Side-chain replacements in an antibody Fv against thioredoxin 1

The target was thioredoxin 1 from Pirellulaceae: MSSPQLTHETYADFVASNPFAVVHCWAVWNGYDHQMRSALADQMPHFPQIAFAEFDVDPPDHHDICRELNVHGPPFLALYRDGVLVTSRVGLMDRADLRAFLDGLLNPAA

The starting Fv, numbered sequentially along each chain (H: for heavy, L: for light, no prefix for target residues), was: VH: EVQLVQSGAEVKKPGASVKVSCKASGYTFTKSAIHWVRQAPGQGLEWIGGINLPFGNIVYRRKFQGRVTMTADTSTSTVYMELSSLRSEDTAVYYCARALSLDGFDVWGQGTLVTVSS VL: DVQVTQSPSSLSASVGDRVTITCRSSQSILVVLGRKLLSWYLHKPGKAPQLLIYEVSKRASGVPDRFSGSGSGTDFTLTISSLQPEDFATYYCMQRHRRTYTFGQGTKVEIK

A model of the two together, with the target as the first chain:
Amino acid sequence: MSSPQLTHETYADFVASNPFAVVHCWAVWNGYDHQMRSALADQMPHFPQIAFAEFDVDPPDHHDICRELNVHGPPFLALYRDGVLVTSRVGLMDRADLRAFLDGLLNPAA
Amino acid sequence: EVQLVQSGAEVKKPGASVKVSCKASGYTFTKSAIHWVRQAPGQGLEWIGGINLPFGNIVYRRKFQGRVTMTADTSTSTVYMELSSLRSEDTAVYYCARALSLDGFDVWGQGTLVTVSS
Amino acid sequence: DVQVTQSPSSLSASVGDRVTITCRSSQSILVVLGRKLLSWYLHKPGKAPQLLIYEVSKRASGVPDRFSGSGSGTDFTLTISSLQPEDFATYYCMQRHRRTYTFGQGTKVEIK
């Protein structure tokens, strides 16, 4: 399953408009992003409350957002609650770790 | 020129519904949010709710939840606000407004007077 | 519920005066990617509101530079450095909290 592609113009509106949002920051040259995309697609049916999107790190006009998020490299996930970044992570996660990471977005203060 | 043009004044009885239209022109309709704001006589501005057209999200102020419905028709670039179970306290001028991105309602409709009287 | 209170509720001033209006909230405003979501409006009877300031301090197109905004957290200020005849109006702040918006009760600026 594919998620919408955000731009520098739509990123802030996406995260602010959804109660729970997950943004996958990716690059075409990074093979691990295909695995991350597949892992997220596998998890999406279990998290209907979460809006998922993708953000390409390569376009020059996307670099200000990447810098704000401190994206050191893809694959990178940013988790938002009502437009506020609550956590982020670089690198692949196995299925159990990814599910626990996404569960943490829905269950703050646990 | 960016414009929002609203439907004309309405007179309603308590318990009825009103549907106000807001037609947008001069920009890409689906790239901005449209919000509804009212002002009752002698009162300040009150945000009612909004529709985020890029992502399809709709949010209503809690006070209006269950009585307000906002819809959009992209083929006519028109947003509608329907308010049901009208009370005399709903007498107000109703405005639609375009948000610049996340805030800053930069373009406003001319306002629609809705009068609720028995 | 979020409460947004403006101070003062009204004031009398002369042309040329420096005017300061404050806007305080019971909750912090939404900040998204460093953008602080608070705006200021001018409203005259019989006309639609007019955007003056958005994102705390950014002037909307065509707004004179005598209007400025500042603040953070729960406290925000609109300043008119030298009041002009066209500035006699009611001013509103609007704050975003999560996915909803709240207007202050308004500040009426009247000619002295």

All structures and binding effects described here came from computational prediction rather than measurement.

1. There was reason to expect that H:P54A with H:L102E would make binding far weaker. H:P54 in CDR-H2 had only grazed D13, while H:L102 in CDR-H3 had rested against A12, D13 and A16 on a target helix. The mutant could not be placed reliably. A carboxylate beside D13 would plausibly be repelled, although losing the proline may also have mattered.

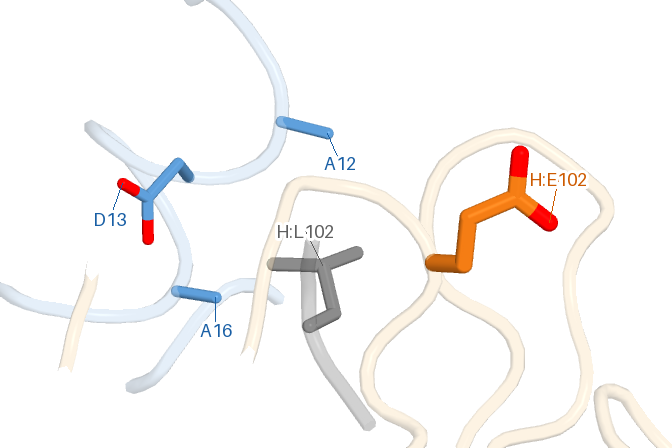
H:L102E is overlaid on the earlier design's pose, with the old side chain gray, the new one orange and target residues A12, D13 and A16 blue. In every panel, a dashed line is a polar contact in that particular model; the text counts only contacts that most of the models share.

2. For L:V31Y with L:R99L, the model expected binding to fall sharply. L:V31 in CDR-L1 had hardly reached G83, but L:R99 in CDR-L3 had lain against P19 and formed a salt bridge with D82, both in target loops. No dependable complex emerged. Leucine cannot pair with aspartate, which offered one explanation, and the bulky tyrosine offered another.

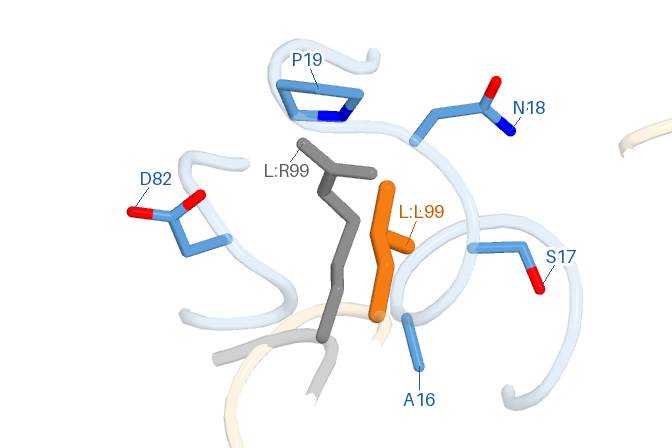
L:R99L is shown with target residues A16 to P19 and D82.

3. Swapped into the starting design, H:N52H and H:F55K severely impaired predicted binding. In CDR-H2, H:N52 had hydrogen-bonded to D13, and the H:F55 ring had covered L6, D13 and F14. The mutant's binding mode was uncertain. Lysine seemed a poor match for that largely hydrophobic patch, but its effect could not be separated from the histidine's.

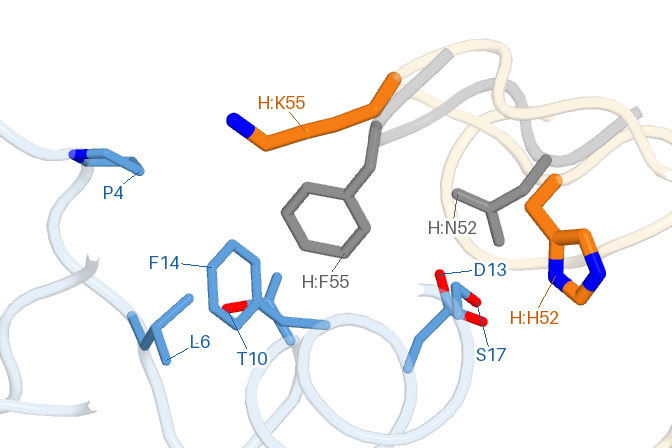
H:F55K and H:N52H are shown with target residues including L6, D13 and F14.

4. With H:P54L and H:A99Y in the binder, affinity was predicted to drop steeply. The proline had sat at the fringe of D13, and H:A99 in CDR-H3 had made no consistent contact with the target. The model found no convincing arrangement for the mutant, and these sparse contacts did not explain why.

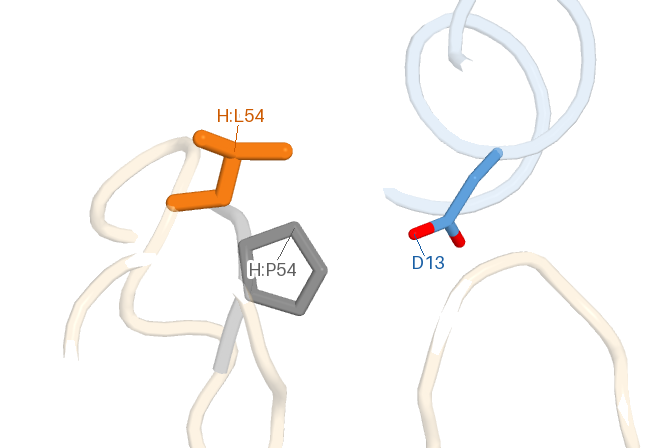
H:P54L is shown beside target residue D13.

5. Much weaker binding was to be expected from H:S101R with L:R99I. H:S101 in CDR-H3 had only brushed D13, and the mutant gave no trustworthy structure. Isoleucine could not have kept the L:R99 salt bridge to D82, while arginine, though opposite in charge to D13, may have been too large for the serine's place.

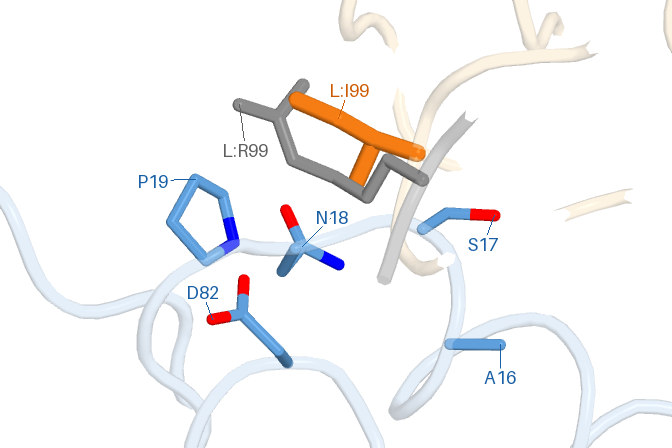
L:R99I is shown with target residues A16 to P19 and D82.

6. For H:N57I with L:R99L, the model expected binding to fall. In CDR-H2, isoleucine still touched S17 but lacked the asparagine's hydrogen bonds to the S17 backbone and to N18. L:L99 also settled against S17, giving up P19 and D82. Elsewhere, L:V32 lost A12 and L:L33 lost I65. Nonpolar contact apparently did not compensate for the polar pairings along these target loops.

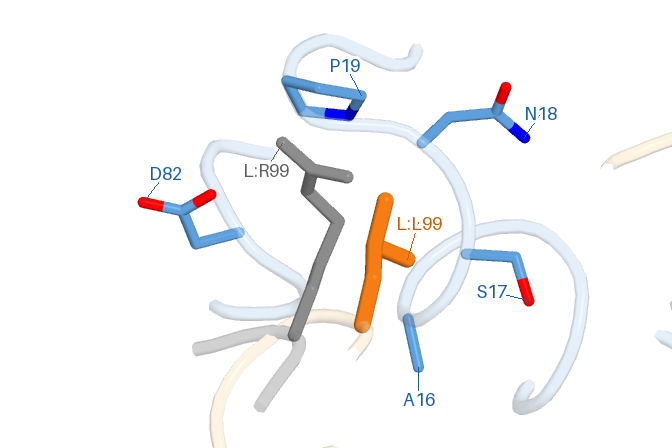
L:R99L is shown near target residues including S17, P19 and D82.

7. Introduced into the starting design, H:P54L and L:G34R boosted predicted binding, and this mutant became the best design so far. Leucine leaned on T10, where proline had merely skimmed D13. In CDR-L1, glycine had scarcely met the helical residue E68, whereas arginine lay against it and formed a salt bridge. Either longer side chain could have supplied the gain.

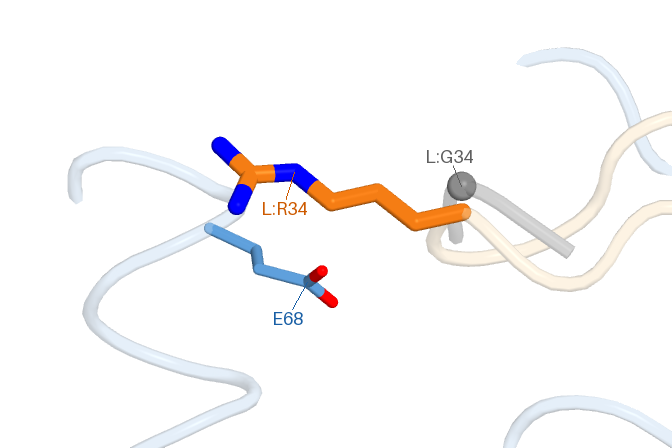
L:G34R is shown beside target residue E68.

8. When the binder also carried H:N52R and L:R99Y, its computed affinity fell a long way. H:N52 had been hydrogen-bonding to D13 and S17, and L:R99 had still held P19 and D82. The mutant had no reliable placement. Tyrosine lacks the charge to complement D82, and arginine may have crowded the space that suited the small amide.

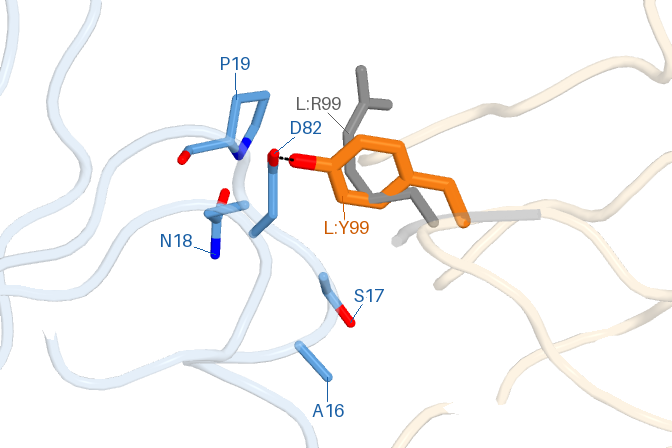
L:R99Y is shown with target residues A16 to P19 and D82.

9. There was reason to expect that H:L54N with L:R34G would leave binding about the same, so the best design so far was retained. Asparagine kept only a glancing contact with T10, and glycine gave up the packing and salt bridge at E68. Those interactions therefore looked dispensable, unless the asparagine compensated in some way the contacts did not reveal.

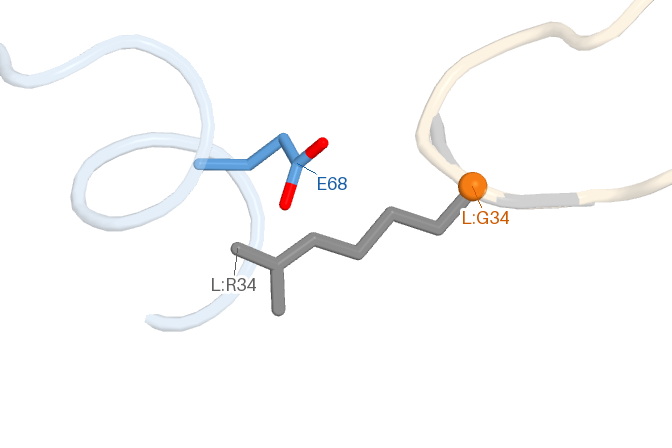
L:R34G is shown beside target residue E68.

10. For H:A99Y with L:L30Y, the model expected binding to rise, and both replacements were carried forward. L:L30 in CDR-L1 had loosely bordered A16, D82, G83 and V84. Tyrosine there packed against A16 and hydrogen-bonded to the D82 backbone, a natural role for a ring tipped with a hydroxyl. H:Y99 just reached D13. New packing also joined H:F55 to S17, H:S101 to E9 and L:V32 to A16, while H:N52 lost its hydrogen bonds to D13 and S17, and H:F55 left L6. This design included both replacements from mutant 4, so their effect seemed to depend on their surroundings.

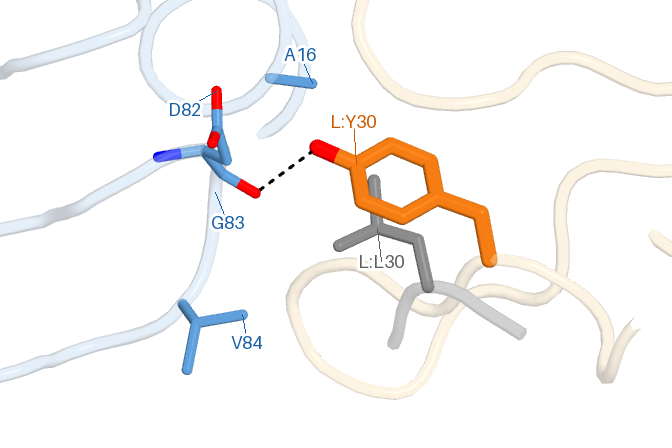
L:L30Y is shown with target residues A16, D82, G83 and V84.

11. Swapped into the best design so far, H:Y99E and L:L37S impaired modelled binding. Glutamate lost the tyrosine's light touch on D13, and neither L:L37 nor its serine substitute in CDR-L1 engaged the target steadily. H:N52 regained its hydrogen bonds and H:F55 traded S17 for L6, but H:S101 left E9 and L:R96 lost a salt bridge with D13. Extra negative charge near D13 may have been unfavorable, or the serine may have given its loop less support.

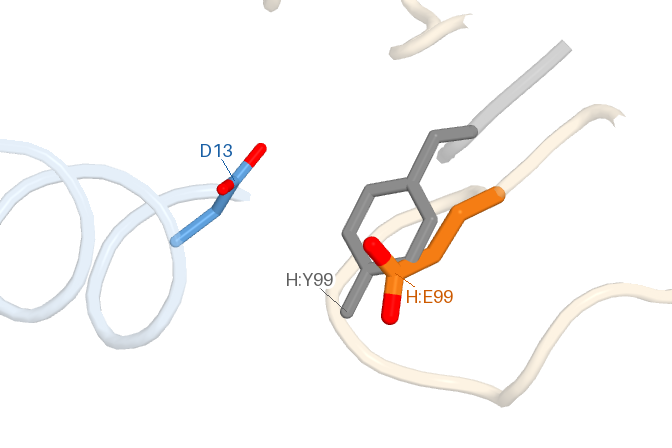
H:Y99E is shown with target residue D13.

12. With H:D103S and L:Y30L in the binder, affinity was expected to fall heavily. H:D103 in CDR-H3 had had no stable target partner, whereas L:Y30 had linked A16 and the D82 backbone. The mutant could not be positioned with confidence. Losing the tyrosine was the more obvious suspect, though this pair alone could not establish that.

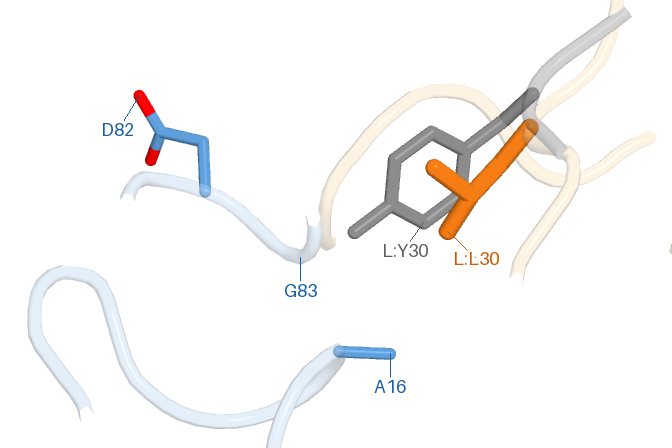
L:Y30L is shown with target residues A16, D82 and G83.

13. Weaker binding was to be expected from L:Y30F with L:R34K. Phenylalanine preserved the contact with A16 but had no hydroxyl for the D82 backbone. Lysine stayed against E68 without the salt bridge. A restored hydrogen bond from H:N52 to D13 and closer packing of H:Y99 on D13 did not offset the change. Since mutant 9 had tolerated losing the E68 salt bridge, the missing hydroxyl seemed the likelier cause.

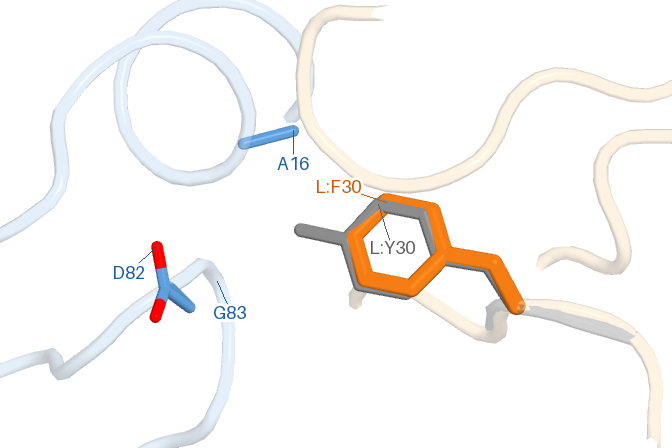
L:Y30F is shown with target residues A16, D82 and G83.

14. For H:L100V with H:D103S, the model expected binding to rise, making this the best design so far. Neither CDR-H3 position contacted the target consistently before or after, so the contacts did not explain the gain. A better loop shape, or less negative charge facing an acidic surface, was possible. The result also suggested that H:D103S had not been the main problem in mutant 12.

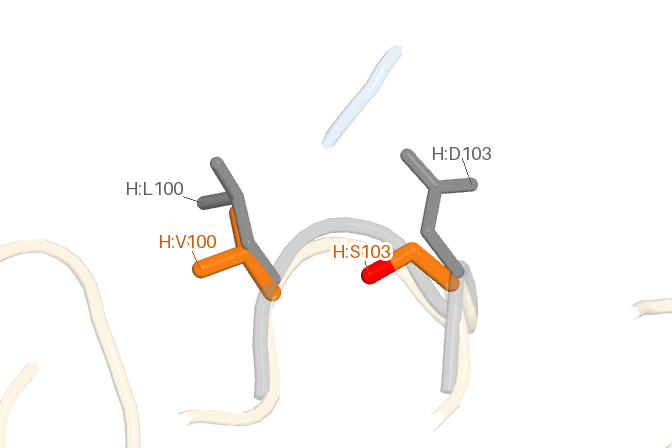
H:L100V and H:D103S are shown, with no target residue near enough to draw.

15. Added to that design, L:Y30L and L:Y101W greatly impaired predicted binding and were not kept. Leucine made only marginal contact with A16 and D82, without the backbone hydrogen bond. In CDR-L3, tryptophan grazed D13, where L:Y101 had made no lasting contact. H:L102 lost D13 and L:V32 lost A16, although H:N52 and H:Y99 gained contacts with D13 and L:R35 formed a salt bridge with E68. The tryptophan may have contributed, but every mutant that removed L:Y30 had now fared worse.

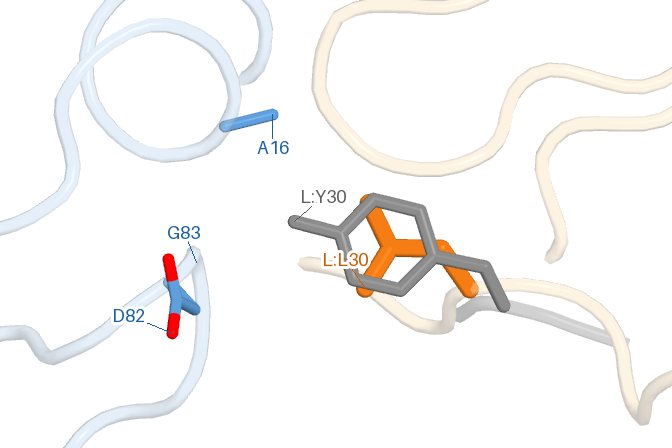
L:Y30L is shown near target residues A16, D82 and G83.

The best design overall was mutant 14, which carried H:P54L, H:A99Y, H:L100V, H:D103S, L:L30Y and L:G34R. It was predicted to bind far better than the starting Fv, with a confidently modelled interface.

Its sequence was: VH: EVQLVQSGAEVKKPGASVKVSCKASGYTFTKSAIHWVRQAPGQGLEWIGGINLLFGNIVYRRKFQGRVTMTADTSTSTVYMELSSLRSEDTAVYYCARYVSLSGFDVWGQGTLVTVSS VL: DVQVTQSPSSLSASVGDRVTITCRSSQSIYVVLRRKLLSWYLHKPGKAPQLLIYEVSKRASGVPDRFSGSGSGTDFTLTISSLQPEDFATYYCMQRHRRTYTFGQGTKVEIK

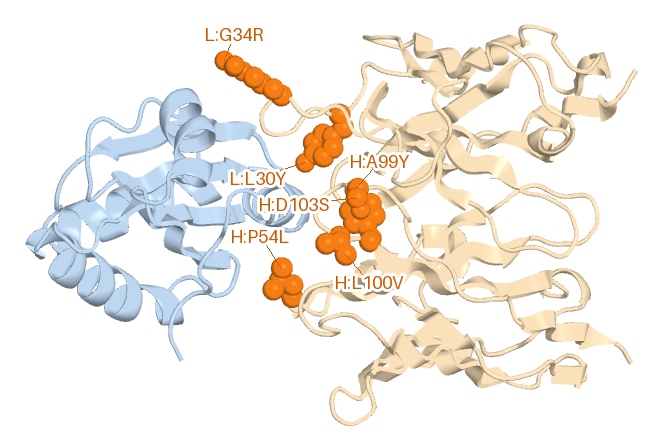
The whole final complex is shown with the target pale blue, the binder pale orange and the side chains that differ from the start as orange spheres.

The predictions favored nonpolar packing along the target helix from T10 to S17. In the final model, H:L54 met T10, H:F55 covered D13 and F14, H:L102 covered A12 and D13, and L:V32 met A12 and A16. L:L33 spanned Y11, A12, I65 and E68. Small polar side chains supplied hydrogen bonds at either end of the helix, from H:S101 to the E9 backbone and from H:N57 to N18.

At the acidic residues, the predictions favored arginine, with L:R96 paired to D13, and L:R98 and L:R99 to D82. L:R34, which finally only packed against E68, appeared less important. They also favored a tyrosine at L:Y30, offering a ring to A16 and a hydroxyl to the D82 backbone. Because replacements always came in pairs, these preferences remained inferences. The changes to avoid were uncharged substitutes for L:R99, removal of the L:Y30 hydroxyl, new acidic side chains near D13 and, more tentatively, larger residues at H:N52, a charge at H:F55 or a nonpolar residue at H:N57.